# Editing a minibinder against a transglycosylase SLT domain protein

The target was a transglycosylase SLT domain-containing protein from Pseudomonadota.

Target sequence: MGPITLNAIEECAPKVAAVTMAAIVQQESGGNPLALHDNTTGQSYRPASLAEAARLARTLIQAGHSVDLGLAQINSRNLPALGLGADQVFDPCSNLRAAQVILLGAWSQSGGSLRGALSAYNTGTTNMFH

Starting binder sequence: DIYLTEDDVRRLVEQFNREIGLKNTTMTSRVFIDPDDPGILVVRVELRSARGNVRRAEYRLPFDPGLGVTLADFVDFLRQLLAFIERFEAAN

The predicted pose of the binder on its target:
């Protein structure tokens, strides 16, 4: 899998300003599309492949854990409403599209902002994705 | 690692300007490769208040001639720029 580019961010999440989504991706995963964080145990993982990431995520979800998945660290609780399985959520474009849906929903209610995405004490945009 | 070309940085700084929600402040910026050091991308920023107060800052980002600026360095720059903006807004 090649590195994620600005063009991919723009194409996959066109309704969110690219500067905002890029800041979120850097903060949440450092640009690692396979990033996986288990909120239940506090353990972070860096699987070597999509198949490994999906297997691990399914295992942890079946065990009842809360996990954050992929580029924008989409929490497993959001998967049913988004129509995504563990294997789809690690796909870079699917993850960005999901992040866009969540952000647009949150922004219509609270007026989310680029300042919030960049703030050190609001890094991770935690309540919207997690 | 995600890399941004010089043009990517210029476009994203323009987006930042439009999206950050400046308060009684205008920002102008210029993005260029340091003519004396091709390993540095420079962002010069000027903030101007409605009262006419002006403050300037310069940010120097490591630039790989083949790849550009890392997203990590760019986001760090944006945080510093936001801090500068917020201090300016509070003083004006």
């Amino acid at each position: 899998m090649g590195p994620i580019t600005l063009n991919a961010i723009e194409e996959c999440a066109p309704k969110v300003a690219a500067v905002t989504m890029a800041a979120i991706v850097q903060q949440e995963s450092g640009g690692n599309p396979l990033a996986l964080h288990d909120n239940t145990t506090g353990q972070s993982y860096r699987p070597a492949s999509l198949a490994e990431a999906a297997r691990l995520a399914r295992t942890l979800i079946q065990a009842g854990h809360s996990v954050d998945l992929g580029l924008a660290q989409i929490n497993s609780r959001n998967l049913p409403a988004l129509g995504l399985g563990a294997d789809q959520v690690f796909d870079p474009c699917s993850n960005l599209r999901a992040a866009q849906v969540i952000l647009l929903g949150a922004w219509s209610q609270s007026g989310g902002s680029l300042r919030g995405a960049l703030s050190a004490y609001n890094t991770g945009t935690t309540n919207m994705f997690h | 690692d995600i890399y941004l070309t010089e043009d990517d940085v210029r476009r994203l700084v323009e987006q930042f300007n439009r999206e950050i929600g400046l308060k009684n402040t205008t920002m102008t910026s210029r993005v260029f490769i340091d003519p004396d050091d091709p390993g540095i991308l420079v962002v010069r920023v000027e903030l101007r208040s409605a009262r006419g107060n002006v403050r300037r800052a310069e940010y120097r980002l490591p630039f790989d001639p083949g790849l550009g600026v890392t997203l990590a360095d760019f986001v760090d720059f944006l945080r510093q720029l936001l801090a500068f903006i917020e201090r300016f807004e509070a003083a004006n």

All structures and outcomes here were computed by a structure prediction model, not measured, and may not reflect real binding.

## Helix 2 and strand 1

Candidate 1 carried L71->W in the binder's helix 2, where the leucine lay against target A22 and Q26. The L71->W variant was predicted to lose much of the parent's affinity. It could not be placed reliably on the target, perhaps because the rigid indole ring was too large for a space that leucine fitted.

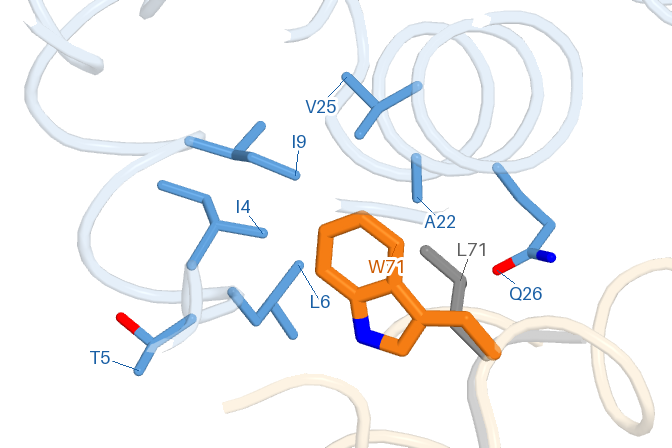
L71->W near target A22, V25 and Q26, with the old side chain gray, the new one orange and target residues blue. The close-ups each come from a single predicted structure, whose polar contacts are dashed; a bond that most other predictions lack is treated as absent in the text.

Candidate 2 carried T28->Q in strand 1, where the threonine had no stable contact with the target. With T28->Q, the computed affinity stayed about where it was. The longer glutamine found no partner either, and the starting design remained the parent.

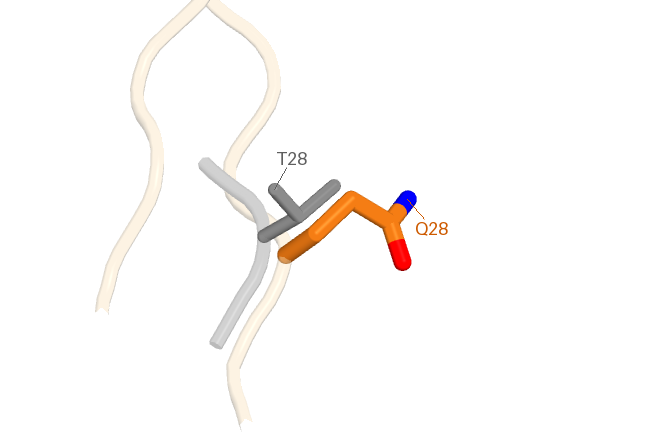
T28->Q, with no target residue near enough to be drawn.

## Around target R115

Candidate 3 combined E46->R/A50->S/Q80->R/E89->D. Of the original residues, only E89 in helix 2 engaged the target, through a salt bridge to its R115. With these edits, the binder appeared in the model to bind more tightly, and this candidate became the parent.

None of the new side chains held a lasting contact. The bridge from position 89 disappeared, as did a backbone hydrogen bond from binder G21 to target R115, but binder K23 also no longer sat close to that arginine. Relief of this like-charge repulsion may have helped, although no single edit could be credited.

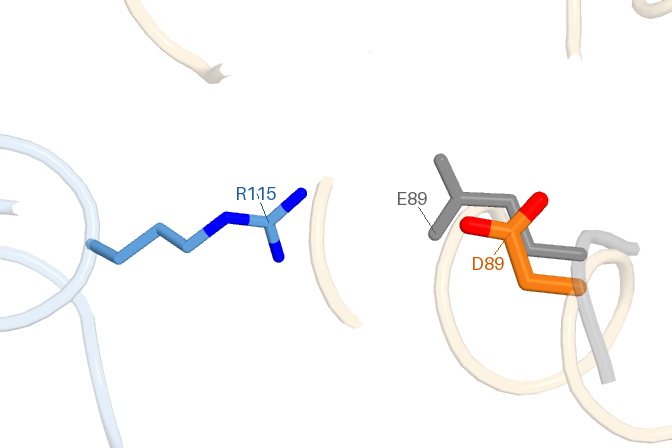
E89->D beside target R115.

Candidate 4 carried E14->R/R46->E/R51->S/D89->E, which included two reversions, all at positions without stable target contacts in the parent. The variant was predicted to lose affinity. E89 regained its salt bridge to target R115 and the binder's G21 hydrogen bond returned, but so did the approach of binder K23 to the same arginine. The repulsion may have offset the restored bonds, or the other edits may have been responsible.

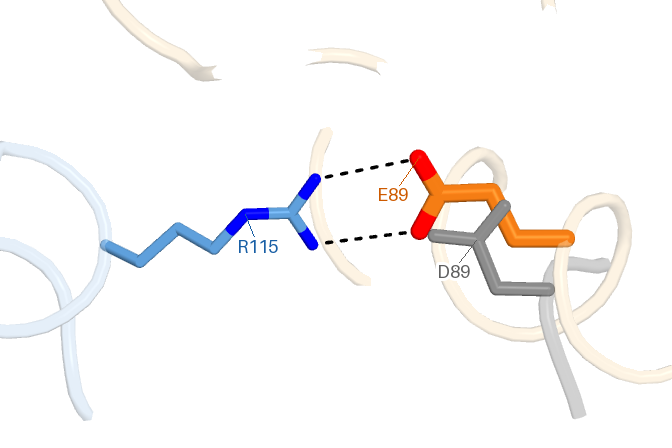
D89->E and target R115.

Candidate 5 carried L82->D in helix 2, where the leucine rested against target L118. With L82->D, the predicted affinity fell sharply, and no dependable binding mode emerged. Although target R115 was nearby, aspartate probably did poorly here because it removed a hydrophobic contact and put a charge against a leucine.

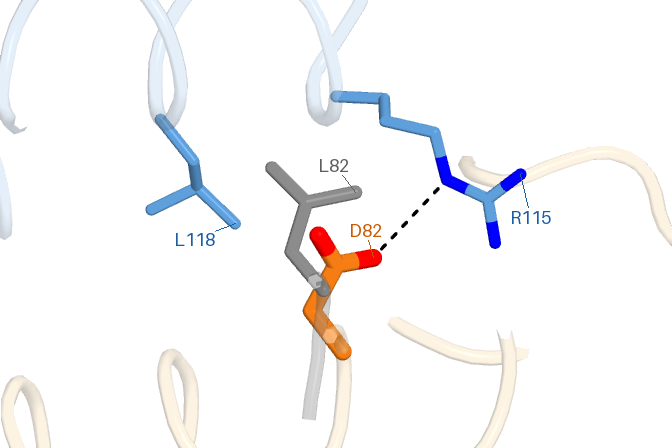
L82->D near target R115 and L118.

Candidate 6 combined E6->K/T28->E/F77->M/D89->E, none of whose original residues touched the target consistently. With these edits, the binder appeared in the model to bind less tightly. The E89 salt bridge and G21 hydrogen bond to target R115 returned, while the parent's hydrogen bond from binder R79 to target Q27 was lost. K23 did not approach the arginine this time, so its repulsion could not explain both setbacks involving D89->E, and neither candidate isolated that edit.

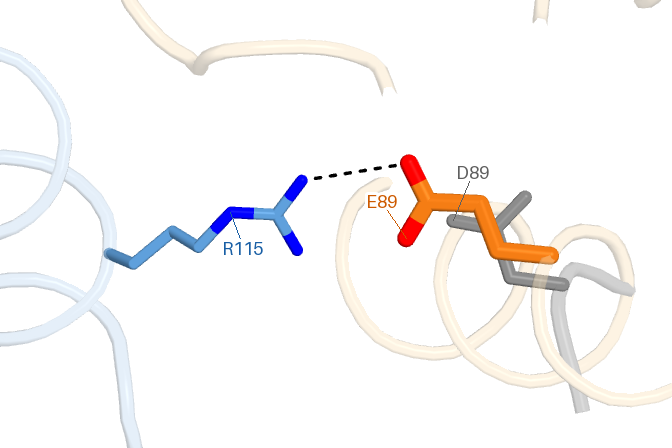
D89->E with target R115 alongside.

## Helix 1 and the hydrophobic contacts

Candidate 7 carried L12->F in helix 1, where the leucine nestled among target L6, A18 and V19. The L12->F variant was predicted to suffer a large loss of affinity. Its position on the target became uncertain. Phenylalanine kept the site hydrophobic, so the likely problem was shape, with a broad, flat ring crowding a close-fitting site.

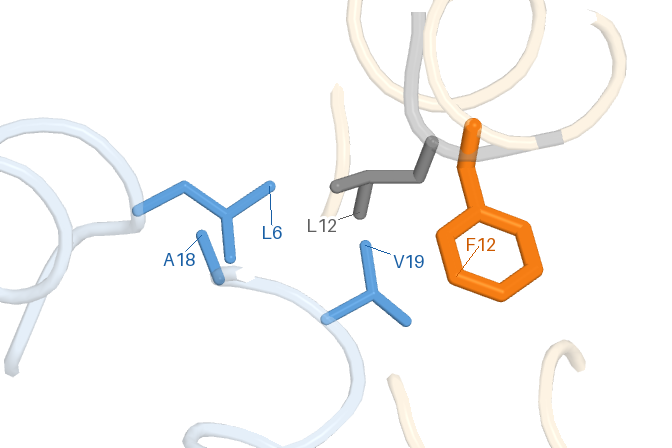
L12->F among target L6, A18 and V19.

Candidate 8 carried I20->S, also in helix 1. The isoleucine leaned on target L114 and R115, and its backbone formed a hydrogen bond with R115. With I20->S, the computed affinity dropped steeply, and the model settled on no clear complex. Serine could in principle make the same backbone bond, which suggested that the loss came from removing the nonpolar side chain that covered the target's leucine and the stem of its arginine.

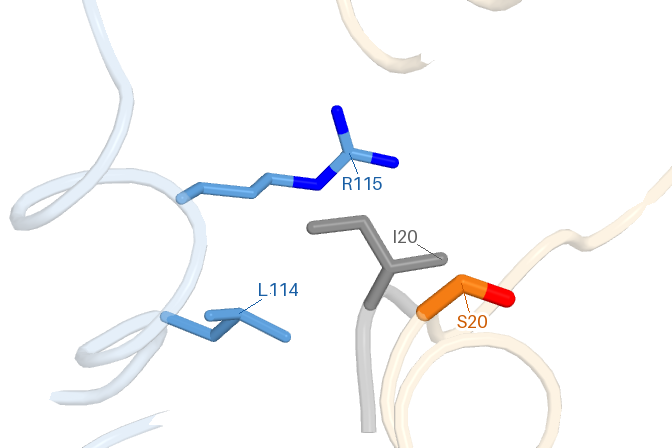
I20->S near target L114 and R115, with the variant laid onto the parent's pose.

Candidate 9 combined Q15->N/F16->M/L22->V/R79->H. In helix 1, Q15 hydrogen-bonded to the backbone of target A18 and V19 and lay against V19, while F16 covered target L114 and L118. In helix 2, R79 bonded to target Q27 and touched L118, whereas the loop residue L22 had no regular partner.

With these edits, the binder appeared in the model to bind far less tightly, and it could not be positioned with confidence. Asparagine and histidine may have been too short for the original hydrogen bonds, and methionine lacked the aromatic face of F16, but the effects could not be separated.

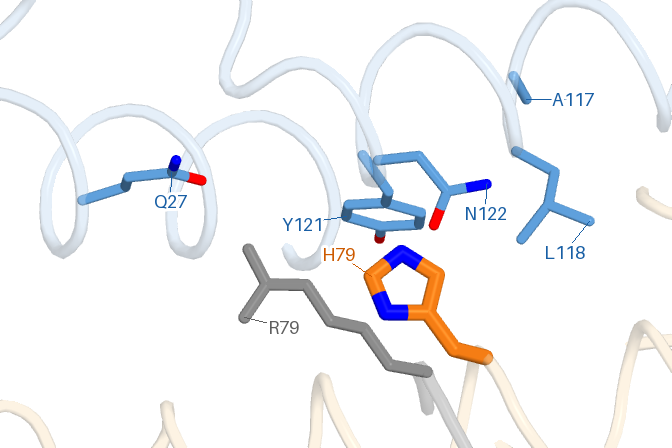
R79->H near target Q27, A117 and L118.

## The N-terminal loop and neighboring sites

Candidate 10 combined L4->V/L71->Q/F74->G/L82->I. Binder L4, in the N-terminal loop, touched target L6. In helix 2, L71 met target A22 and Q26, F74 only grazed target V19, and L82 contacted target L118.

The variant was predicted to lose a great deal of affinity, and no reliable complex resulted. Together the edits reduced hydrophobic bulk and put a polar amide at position 71. Glycine may also have weakened helix 2, although the blame could not be assigned to any one edit.

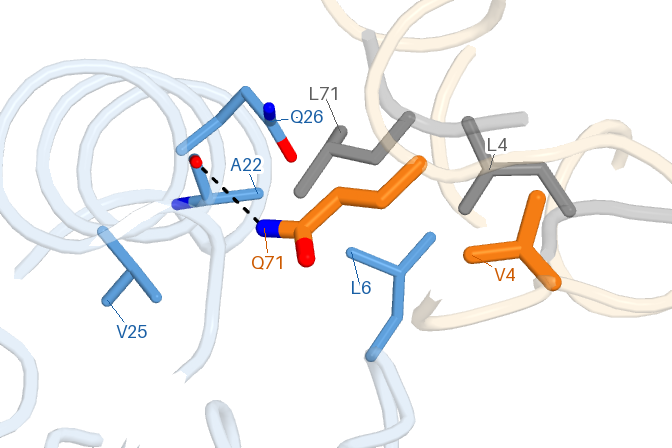
L71->Q and L4->V near target L6, A22, V25 and Q26.

Candidate 11 carried I2->V in the N-terminal loop, where the isoleucine lay against target I4. With I2->V, the predicted affinity fell. Valine kept that contact, but the hydrogen bond from binder R79 to target Q27 disappeared. Being one carbon smaller, valine may have covered target I4 less fully; the contacts did not explain the change at R79.

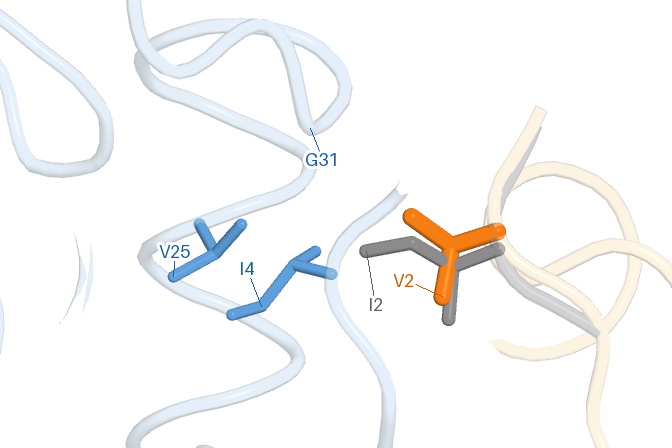
I2->V near target I4, V25 and G31.

Candidate 12 combined I2->L/L12->F/L71->T/E86->Q. Binder I2 touched target I4, L12 sat among target L6, A18 and V19, L71 met target A22 and Q26, and E86 in helix 2 formed a salt bridge with target R115.

With these edits, the binder appeared in the model to bind much less tightly, and its placement was unresolved. L12->F had been comparably damaging alone and could have accounted for the result. The candidate therefore said little about the other edits, including the loss of the charge at position 86.

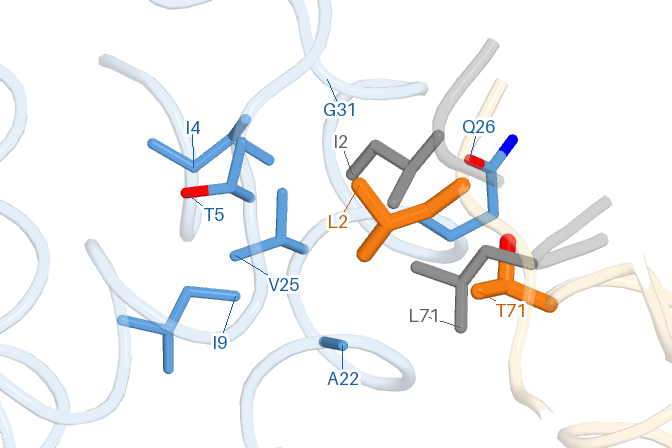
I2->L and L71->T near target I4, A22, V25 and Q26.

Candidate 13 carried R11->Y in helix 1, where the arginine formed a salt bridge with target E10. The R11->Y variant was predicted to lose affinity. Tyrosine lay against E10 and hydrogen-bonded to it, while binder R79 lost its bond to target Q27. A neutral hydroxyl was probably a poorer partner for the glutamate than a positive charge.

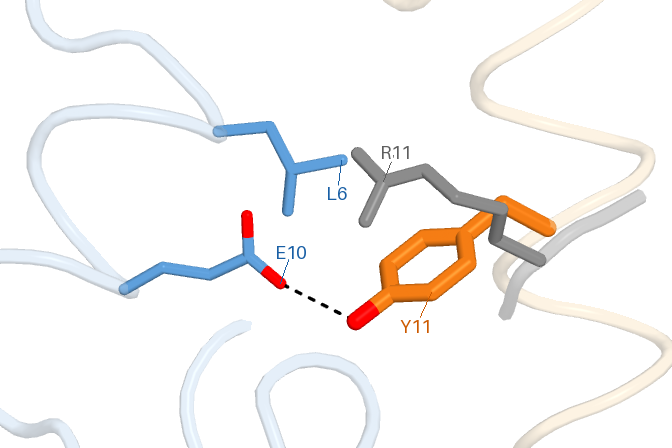
R11->Y beside target E10 and L6.

Candidate 14 carried L71->W, this time on the parent from candidate 3, whose leucine still contacted target A22 and Q26. With L71->W, the computed affinity again fell sharply, and no trustworthy arrangement was found. The same result in both backgrounds supported the inference that the site had too little room for tryptophan.

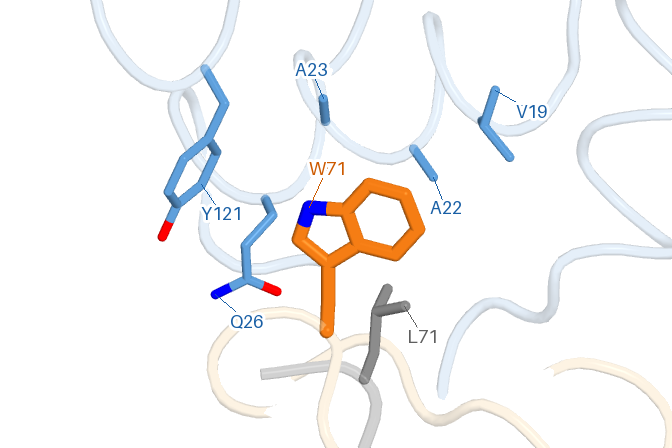
L71->W near target V19, A22, A23, Q26 and Y121.

Candidate 15 carried S29->T in strand 1, where the serine made no persistent contact with the target. With S29->T, the binder appeared in the model to bind about as tightly as before. Threonine generally suits a strand, but it also stayed clear of the target, and the parent was kept.

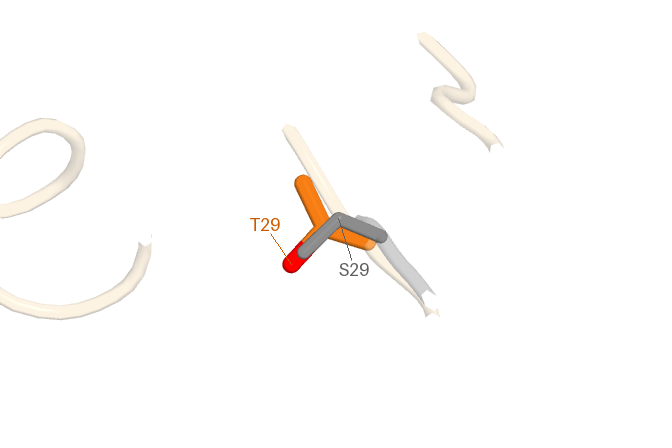
S29->T, with no target residue close enough to be shown.

Candidate 16 carried L4->F in the N-terminal loop, where the leucine touched target L6. The L4->F variant was predicted to gain affinity and became the parent. Phenylalanine kept the contact with target L6 and also reached target A22, while binder Q15 gained a hydrogen bond to target E10. The ring probably filled nonpolar space that leucine had left open, and the loop may have accommodated it more easily than helix 1 did at position 12.

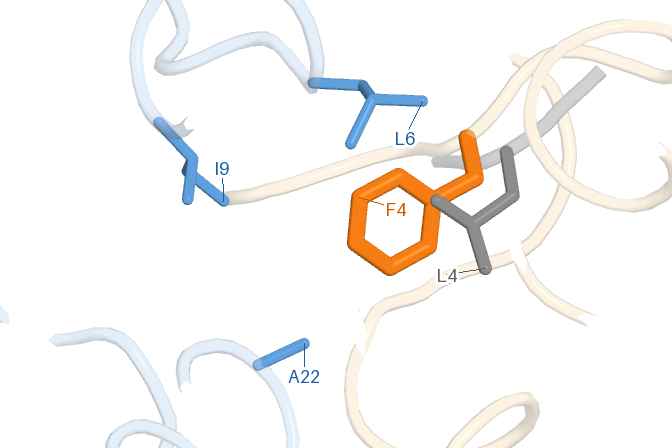
L4->F near target L6, I9 and A22.

Candidate 17 combined I2->L/E19->D/I20->E/F74->M. Binder I2 contacted target I4, and E19 in helix 1 rested on target A17. I20 lay against target L114 and R115, with a backbone bond to the latter, and F74 brushed target V19.

With these edits, the predicted affinity fell far below the parent's, and the model gave no convincing complex. I20->E was a plausible cause because, like the earlier serine, it removed hydrophobic cover from target L114. The other edits may also have contributed.

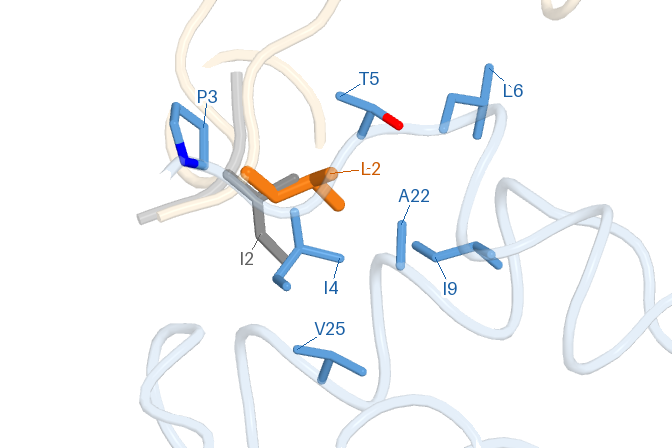
I2->L near target P3, I4, I9 and V25.

## The interface as a whole

Candidate 16 was the best design, carrying L4->F/E46->R/A50->S/Q80->R/E89->D relative to the start. It was predicted to bind far better than the starting design, with a confidently modelled interface.

Final binder sequence: DIYFTEDDVRRLVEQFNREIGLKNTTMTSRVFIDPDDPGILVVRVRLRSSRGNVRRAEYRLPFDPGLGVTLADFVDFLRRLLAFIERFDAAN

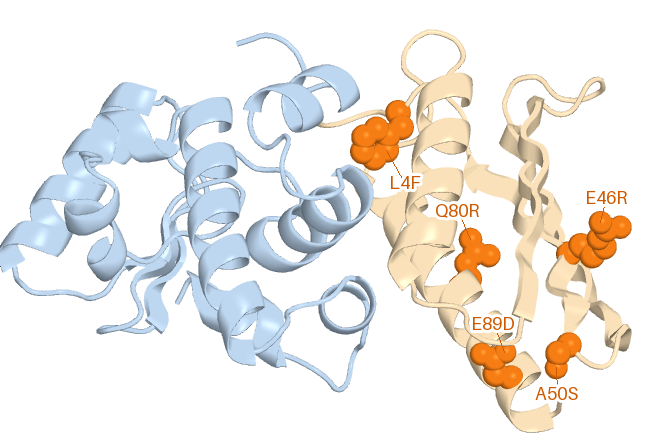
The final complex, with the target pale blue, the binder pale orange and the side chains that differ from the start as orange spheres.

The predictions favored a closely fitted hydrophobic surface. Toward the target's N-terminus, this meant binder isoleucine over valine at position 2, phenylalanine at 4 to span target L6 and A22, and leucine at 12 and 71, with V75 against target A23 and Q26. Around target L114, R115 and L118, the binder's F16, I20, L78 and L82 supplied the nonpolar cover, and single edits supported the need for it at 20 and 82.

Among polar contacts, the predictions favored a positive charge at binder position 11, opposite target E10. The best design also used Q15 to bond to target E10 and the backbone of A18 and V19, R79 to reach the backbone of target L118, and E86 to pair with target R115, though none of these was tested alone. A further salt bridge from position 89 was dispensable, and mild edits at 28 and 29 made little difference. The predictions argued most strongly against aromatic bulk at 12 or 71 and against polar or charged replacements at 20 or 82.